# Substitutions in an antibody Fv against Stage VI sporulation protein F

The target was Stage VI sporulation protein F from Eubacteriales.

Target sequence, possibly one domain of the protein: MNNNQNHHNINQDPRLSNISPLKLKIIKEIASKSKGKSIEEMLPQIMQVNKELQARNISFSKEETALLMDIIEETLPPKDKAKFNMLKGFMK

Starting Fv, with each chain numbered sequentially: VH: QVQLQQSGAELVRPGTSVKISCKASGYNVRFRFIGWVKQRPGHGLEWIGDIALINGLANYNEKFKGKATLTADTSSSTAYMQLSSLTSEDSAVYFCATTGSSDSYWGQGTTLTVSS VL: DIQMTQSSSSFSVSLGDRTTITCKASEDIYRYLAWFQQKPGNAPRLLISGASKLKTGVPSRFSGSGSGKDYTLSITSLQTEDVATYYCQQDYYLPTTFGGGTKLEIK

Here is the predicted structure of the unmutated complex.
């Protein structure tokens, strides 16, 4: 995976302007852990993070979850976008 | 850490169908996509499609739509490829494979011979 | 579909020599390029992903380079176990596509 071509600059994304500092930190951590990984490698990590958030009683709204999914998809090459779209419903 | 085991060689007549299996085992295998690759002498390697073991949804190479049907038994982590209306052009070695950014695992291959 | 061209179908090299196998994509594939080794009767083995990332367990005499449309696999100090066919694969666009292969033989 070539991160320089499809790298999304999370720090400058205006859609994140209304996200709490805690949730913004979480989003940045997910992006960092997913860097250079295939969908097959990202999925178990995303599920582990979701398990940790539930243990801390942190939840994302439907709107926040949709935004996160859109940001993830936008950073992917076309092949991985197709795979990610097939798995979106499962990851909710 | 992942192992793919394919069903054995097939000798079949033209016009019939065949179903090849690929059983996946190992760490986190349920998150894998299982791809299928055709290899004929002189034709190299062709990607047929892939299927997600977690939910059974498949992507196809347009060249193989109508020829190949991919299914999965998610509870047993087994992928299947059915090839229909077989002709001599379908005689090949078929591999299942799963490839991440840092790893790649392949089945041993299944030789299909379509003979009149 | 993205065409992957390996210009040489086969060639012979001497033991211990350096050899280079090339692969050209019909479009920019942004370094989503893998190299596979295949010996007769076996499945392909991944050597390199991401154009240059050597897979664990692959000897360091293998290296990959390239960007855009043009990629190379280099083998230094060629060994007898390196006799095989080598395939490139682009993994950026669907369908993922392979080069035609380059068969490496020892003189």
């Amino acid at each position: 995976m070539n991160n320089n071509q499809n790298h999304h600059n999370i720090n400058q994304d205006p859609r994140l302007s209304n996200i709490s500092p805690l949730k913004l930190k979480i989003i940045k951590e997910i992006a960092s852990k997913s860097k250079g990984k295939s969908i097959e490698e990202m999925l178990p990590q995303i599920m582990q993070v979701n398990k940790e958030l539930q243990a801390r009683n942190i939840s994302f709204s439907k709107e926040e979850t949709a935004l996160l999914m859109d940001i993830i998809e936008e950073t992917l090459p076309p092949k991985d976008k197709a795979k990610f779209n097939m798995l979106k419903g499962f990851m909710k | 850490q992942v192992q793919l085991q394919q069903s054995g060689a097939e000798l079949v007549r033209p016009g019939t169908s065949v179903k090849i299996s690929c059983k996946a085992s190992g760490y986190n295998v349920r998150f894998r996509f299982i791809g299928w690759v055709k290899q004929r002498p002189g034709h190299g390697l062709e990607w047929i499609g892939d299927i997600a073991l977690i939910n059974g949804l498949a992507n196809y190479n347009e060249k193989f739509k109508g020829k190949a049907t991919l299914t999965a038994d998610t509870s047993s982590s087994t992928a299947y490829m059915q090839l229909s209306s077989l002709t001599s052009e379908d005689s090949a070695v078929y591999f299942c494979a799963t490839t991440g950014s840092s790893d790649s695992y392949w089945g041993q291959g299944t030789t299909l011979t379509v003979s009149s | 579909d993205i065409q992957m061209t390996q210009s040489s179908s086969s060639f012979s090299v001497s033991l211990g020599d350096r050899t280079t196998i090339t692969c050209k994509a019909s479009e920019d594939i942004y370094r989503y390029l893998a190299w596979f080794q295949q010996k007769p009767g076996n499945a392909p083995r991944l050597l390199i992903s991401g154009a240059s990332k050597l897979k664990t367990g692959v000897p360091s005499r293998f290296s990959g380079s390239g960007s855009g449309k043009d990629y190379t696999l280099s083998i230094t100090s060629l060994q007898t176990e390196d006799v095989a066919t080598y395939y490139c694969q682009q993994d950026y666009y669907l369908p993922t596509t392979f080069g035609g292969g380059t068969k490496l033989e020892i003189k």

Every structure and judgment about binding here was predicted by computation, and none was measured.

## Heavy Phe33→Leu

Heavy Phe33, in CDR-H1, lay against target Glu40, Lys83, Met86 and Leu87 in the starting design, which served as the first reference. Replacing it with leucine was computed to be strongly unfavorable.

The variant could not be placed on the target with confidence. Leucine is also hydrophobic, so the size and flat shape of the ring probably mattered. Phe33 was kept.

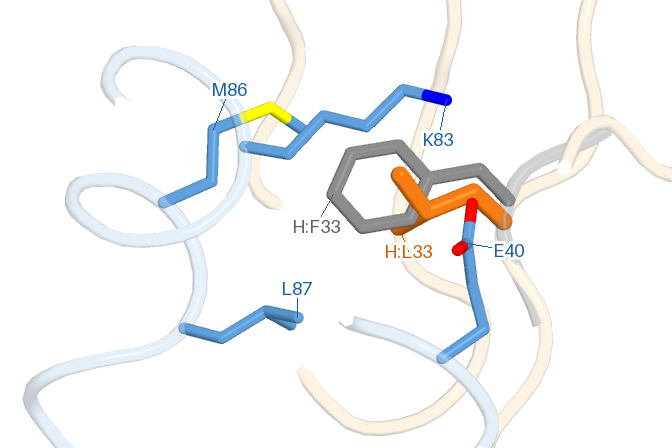
Heavy Phe33→Leu, with the old side chain in gray, the new one in orange, and target Glu40, Lys83, Met86 and Leu87 in blue. Each close-up shows one of several predicted models, with close polar atoms joined by dashes; the description keeps to bonds found in a majority of the models.

## Light Tyr93→Asp

Light Tyr93, in CDR-L3, rested on target Pro78. Aspartate here was computed to be favorable, and the variant became the reference.

Asp93 still touched Pro78, so that contact did not require a ring. Elsewhere, heavy Asp50 gained a salt bridge to target Lys83. An added negative charge may have suited this lysine-rich stretch of the target, or the smaller residue may have let the Fv settle differently.

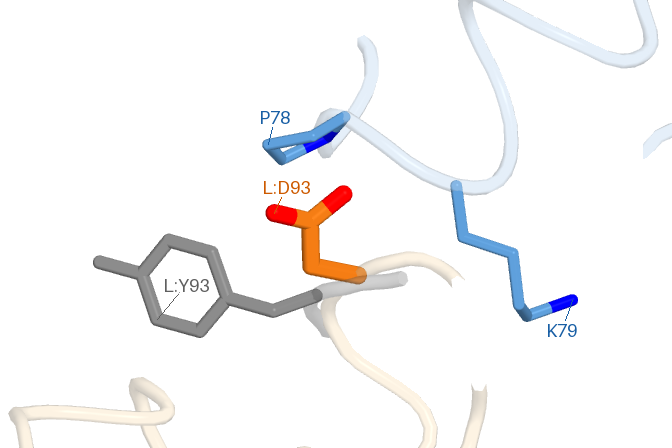
Light Tyr93→Asp beside target Pro78 and Lys79.

## Heavy Ser101→Arg

In CDR-H3, heavy Ser101 formed hydrogen bonds with target Glu41 and the backbone of target Gly36. The substitution to arginine was computed to be favorable and was carried forward.

Arg101 bonded to Glu41 through its own backbone and made a salt bridge with target Asp80. The likely gain came from its long side chain and broad guanidinium group, which engaged a carboxylate that serine had not reached.

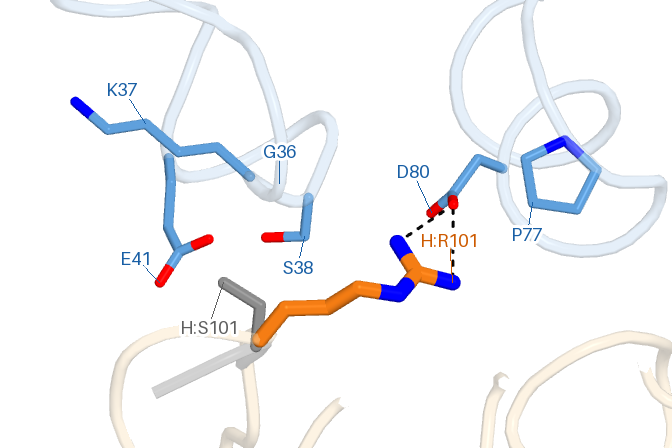
Heavy Ser101→Arg with target Gly36, Lys37, Ser38, Glu41, Pro77 and Asp80.

## Heavy Asn55→Val

Heavy Asn55, in CDR-H2, was hydrogen-bonded to the backbone of target Met86. Valine in its place was computed to be neutral, leaving the reference unchanged.

Val55 leaned against target Leu87 and Phe90, while heavy Asn59 lost its contact with Met86. The new hydrophobic packing seemed roughly to repay what was given up.

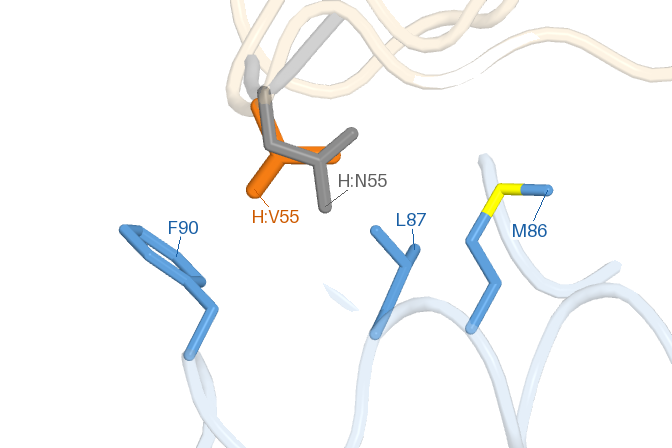
Heavy Asn55→Val near target Met86, Leu87 and Phe90.

## Heavy Thr99→His + light Asp91→Trp

This variant put histidine at heavy Thr99, which grazed target Glu40 from CDR-H3, and tryptophan at light Asp91, which met target Lys79 from CDR-L3. Together they were computed to be strongly unfavorable, and neither was kept.

No reliable bound arrangement emerged. Both substitutions added bulk, and one removed a negative charge beside a target lysine, but this variant alone could not show which did the harm.

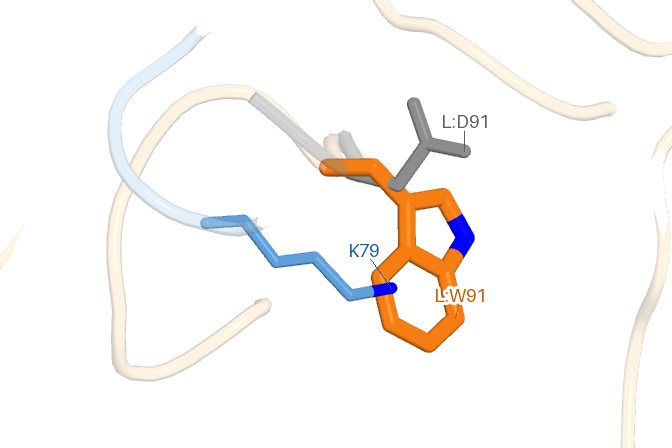
Light Asp91→Trp beside target Lys79, with the variant laid onto the earlier design's pose.

## Heavy Arg101→Lys

Heavy Arg101 had a salt bridge to target Asp80 and a backbone hydrogen bond to target Glu41. Exchanging it for lysine was computed to be strongly unfavorable, so arginine stayed.

Lys101 made neither interaction and lay along target Gly36, Lys37 and Ser38. Heavy Ser102 also lost its backbone hydrogen bond to Glu41. Positive charge alone was apparently insufficient: arginine's reach and hydrogen-bonding geometry probably helped position the loop.

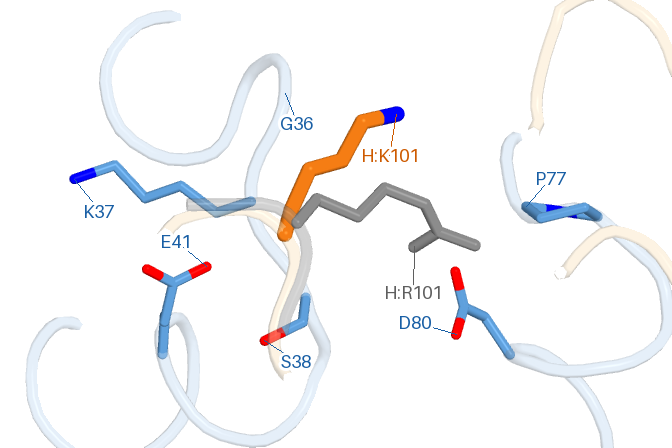
Heavy Arg101→Lys with target Gly36, Lys37, Ser38, Glu41, Pro77 and Asp80.

## Heavy Phe33→Tyr

Tyrosine added a hydroxyl to the ring of heavy Phe33, which sat among target Glu40, Lys83, Met86 and Leu87. The computed effect was strongly unfavorable, and the reference stood.

Tyr33 formed a hydrogen bond to the backbone of Lys83 but no longer touched Met86. Heavy Phe31 left target Phe90, and heavy Arg101 came close to the like charge of target Lys79. Accommodating the hydroxyl may have shifted the interface at a cost greater than the new bond was worth.

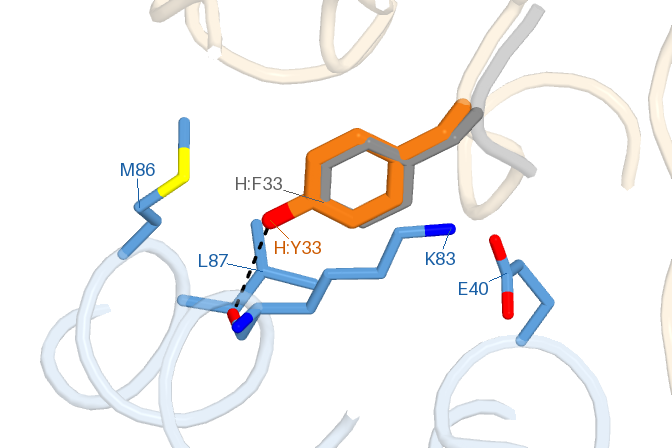
Heavy Phe33→Tyr among target Glu40, Lys83, Met86 and Leu87.

## Heavy Asp50→Glu + heavy Gly100→Arg

Heavy Asp50, in CDR-H2, formed a salt bridge with target Lys83, and heavy Gly100, in CDR-H3, brushed target Ser38 and Glu41. Changing them to glutamate and arginine, respectively, was computed to be unfavorable, and the pair was dropped.

Glu50 preserved the salt bridge, and Arg100 lay against target Glu40 and Glu41. However, heavy Asn28 lost target Pro44, heavy Phe31 lost target Phe90, and heavy Arg101 lost its backbone bond to Glu41. The added bulk may have displaced neighboring loops, though neither substitution was tested alone.

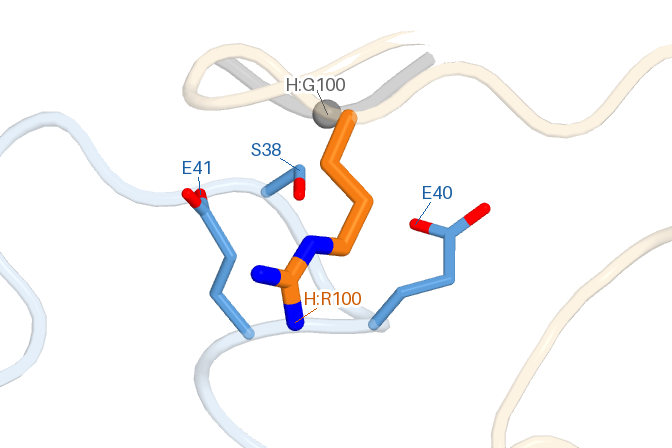
Heavy Gly100→Arg near target Ser38, Glu40 and Glu41.

## Heavy Arg30→Ile

Heavy Arg30, in CDR-H1, made only glancing contact with target Phe90. With isoleucine there, predicted binding was about the same, and arginine was retained.

Ile30 had no consistent contact with the target, suggesting that this side chain contributed little.

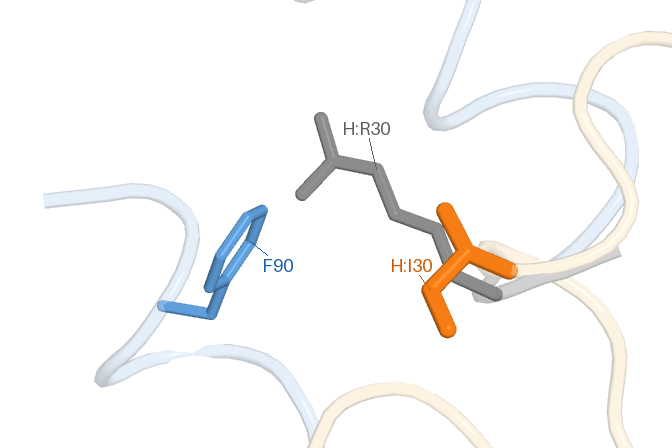
Heavy Arg30→Ile and target Phe90.

## Light Asp91→Trp

Light Asp91, which lay against target Lys79, was now changed to tryptophan on its own. This was computed to be strongly unfavorable, and aspartate stayed.

The prediction again yielded no dependable complex. A large, uncharged ring probably fitted poorly where a small acid had met the lysine. This substitution was enough to account for the earlier result with heavy Thr99→His, although the histidine's own effect remained unknown.

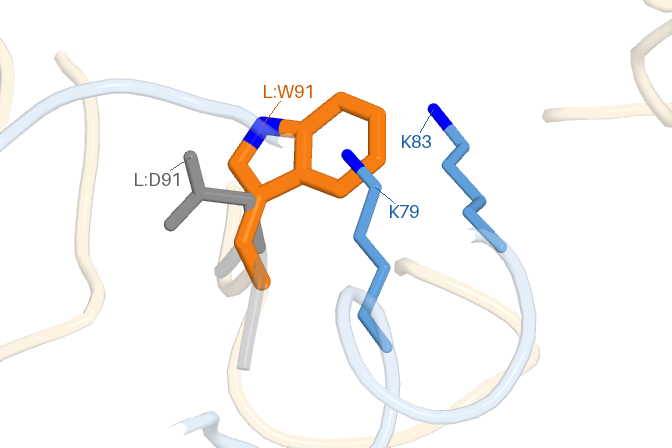
Light Asp91→Trp near target Lys79 and Lys83, with the variant laid onto the earlier design's pose.

## Light Tyr92→Phe

Light Tyr92, in CDR-L3, covered target Pro77 and Pro78, and its backbone was hydrogen-bonded to that of target Lys79. Phenylalanine was computed to be neutral and was not adopted.

Phe92 preserved all these contacts, so the hydroxyl appeared dispensable. Heavy Phe31 lost target Phe90 here too, which suggested that this loss alone did not explain the earlier setbacks.

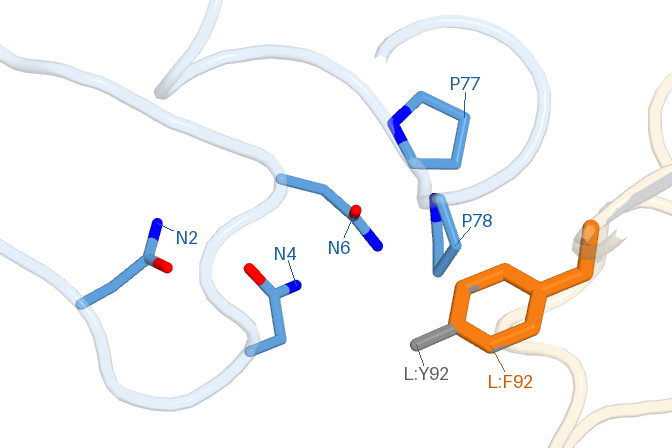
Light Tyr92→Phe with target Asn2, Asn4, Asn6, Pro77 and Pro78.

## Heavy Thr99→Asp + heavy Ser102→Leu

Within CDR-H3, heavy Thr99 scarcely reached target Glu40, while heavy Ser102 bonded to target Glu41 through both backbone and side chain. Aspartate at 99 with leucine at 102 was computed to be favorable, making this the new reference.

Asp99 formed salt bridges with target Lys79 and Lys83 and backbone hydrogen bonds to target Ser38 and Glu40, despite sitting near Glu40's negative charge. Leu102 kept the backbone bond and rested against target Lys37 and Glu41.

Nearby, Glu40 gained a salt bridge from heavy Arg32 and a backbone hydrogen bond from heavy Phe33. Heavy Arg101 met Ser38, while heavy Phe31 lost target Phe90. A richer polar network and added packing could each have helped, so the credit belonged to the pair.

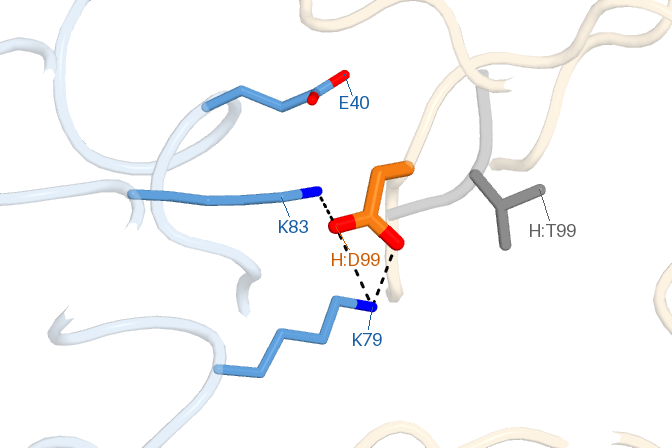
Heavy Thr99→Asp among target Glu40, Lys79 and Lys83.

## Heavy Asn28→Leu

Heavy Asn28, in CDR-H1, touched target Pro44. A leucine there made no appreciable computed difference, and the reference was unchanged.

Leu28 met the same proline, so its greater hydrophobicity apparently found nothing more to use.

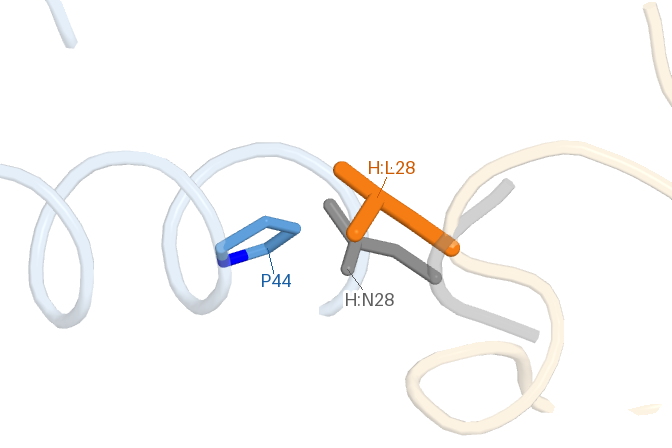
Heavy Asn28→Leu beside target Pro44.

## Heavy Arg32→Met

Heavy Arg32, in CDR-H1, lay along target Glu40 and formed a salt bridge with it. Methionine was computed to be unfavorable, so arginine remained.

Met32 only skimmed Glu40. Heavy Arg101 lost contact with target Ser38, though it also moved clear of target Lys79's like charge. The missing salt bridge was the likeliest cost, since methionine offers length without charge.

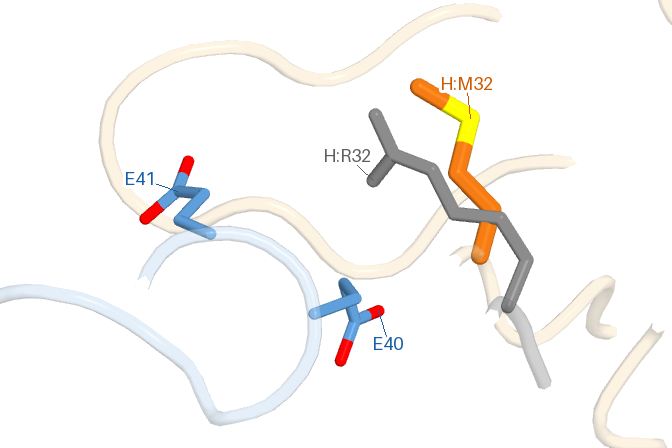
Heavy Arg32→Met near target Glu40 and Glu41.

## Light Tyr32→Trp

Light Tyr32, in CDR-L1, sat against target Pro77. Enlarging it to tryptophan was computed to be strongly unfavorable, and tyrosine was kept.

Trp32 still touched Pro77 and also reached target Asn2. These contacts did not explain so large a penalty.

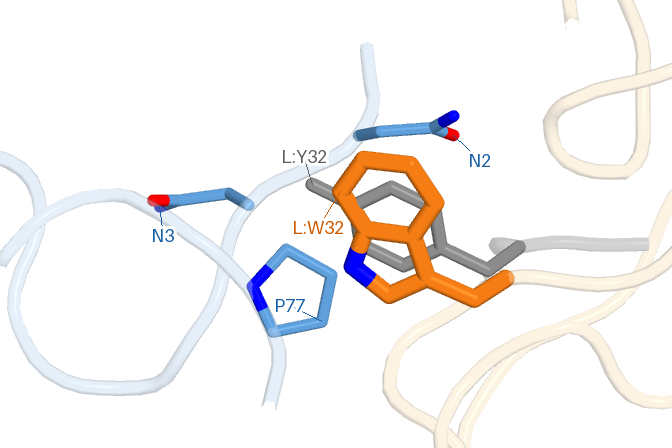
Light Tyr32→Trp with target Asn2, Asn3 and Pro77.

## Heavy Asp99→Ser

Heavy Asp99 paired with target Lys79 and Lys83, and its backbone bonded to target Ser38 and Glu40. The change to serine was computed to be neutral, and aspartate stayed in the reference.

Ser99 kept the backbone bond to Glu40 and made side-chain hydrogen bonds to Glu40 and Lys83, while heavy Phe31 regained target Phe90. These gains, with relief from repulsion by Glu40, may have offset the lost salt bridges. A negative charge at this position therefore seemed optional.

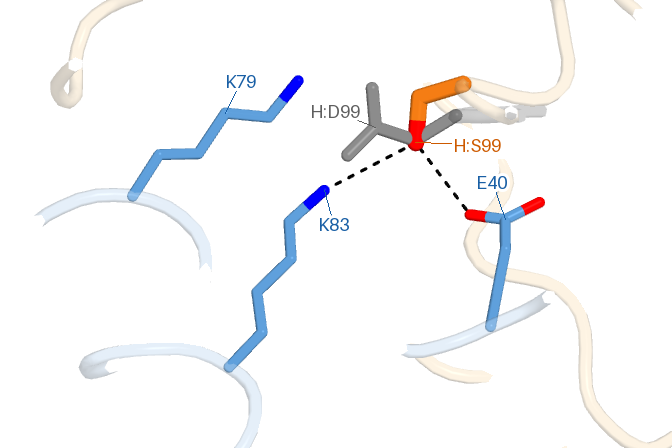
Heavy Asp99→Ser among target Glu40, Lys79 and Lys83.

## Heavy Phe33→Ala

Heavy Phe33 now pressed against target Lys83, Met86 and Leu87, with its backbone bonded to target Glu40. Trimming it to alanine was computed to be strongly unfavorable, and the variant was set aside.

Ala33 touched only Glu40. Packing was also lost between heavy Arg32 and Glu40, heavy Arg101 and target Ser38, and heavy Leu102 and target Glu41. A salt bridge gained between light Asp91 and target Lys79 did not compensate. The ring probably anchored its neighbors as well as making contacts of its own.

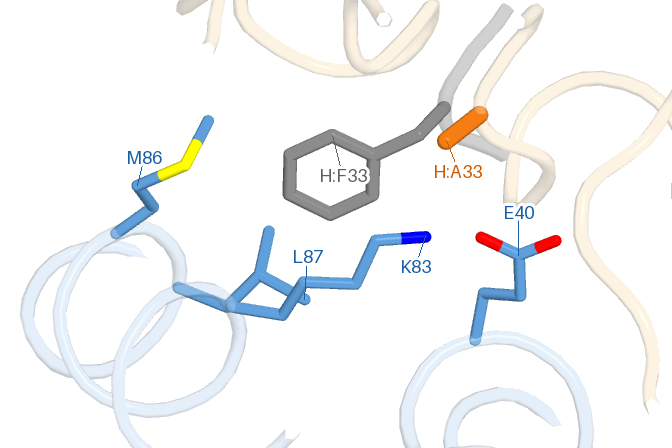
Heavy Phe33→Ala with target Glu40, Lys83, Met86 and Leu87.

## The resulting design

The best design carried light Tyr93→Asp + heavy Ser101→Arg + heavy Thr99→Asp + heavy Ser102→Leu. It was computed to be far more favorable than the starting Fv, with moderate confidence in the predicted interface.

Final sequence: VH: QVQLQQSGAELVRPGTSVKISCKASGYNVRFRFIGWVKQRPGHGLEWIGDIALINGLANYNEKFKGKATLTADTSSSTAYMQLSSLTSEDSAVYFCATDGRLDSYWGQGTTLTVSS VL: DIQMTQSSSSFSVSLGDRTTITCKASEDIYRYLAWFQQKPGNAPRLLISGASKLKTGVPSRFSGSGSGKDYTLSITSLQTEDVATYYCQQDYDLPTTFGGGTKLEIK

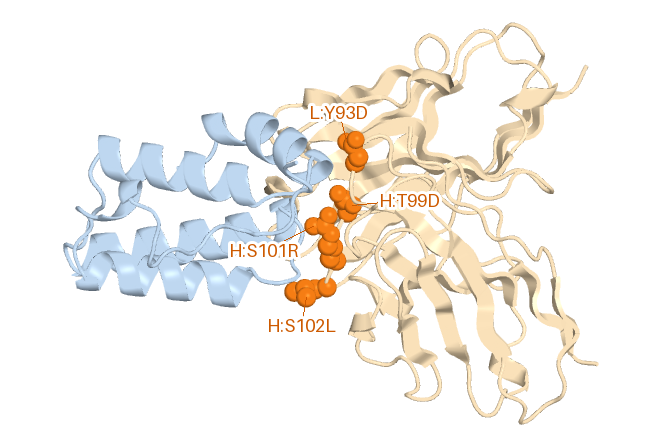
The whole final complex, with the target in pale blue, the binder in pale orange, and side chains that differ from the start as orange spheres.

## What this target wants from a binder

The predictions favored phenylalanine at heavy 33, set against target Lys83, Met86 and Leu87. Leucine, alanine and even tyrosine all fared much worse. Around it, heavy Phe31, Ile54 and Leu57 covered hydrophobic target residues, although those positions were never varied.

On the target's charged surface, the predictions favored arginine at heavy 32 for target Glu40 and arginine at heavy 101 for target Asp80. Target Lys79 and Lys83 were met by small acids at light 91 and heavy 50, and by a small polar residue, aspartate or serine, at heavy 99 alongside heavy Leu102. Aspartate was also preferred to tyrosine at light 93, while either tyrosine or phenylalanine served at light 92 against the target's prolines.

The substitutions tried at heavy 28, 30 and 55 made little predicted difference. The predictions argued against tryptophan at light 32 or 91, removing the charge at heavy 32, using lysine at heavy 101, and enlarging heavy 50 and 100 together.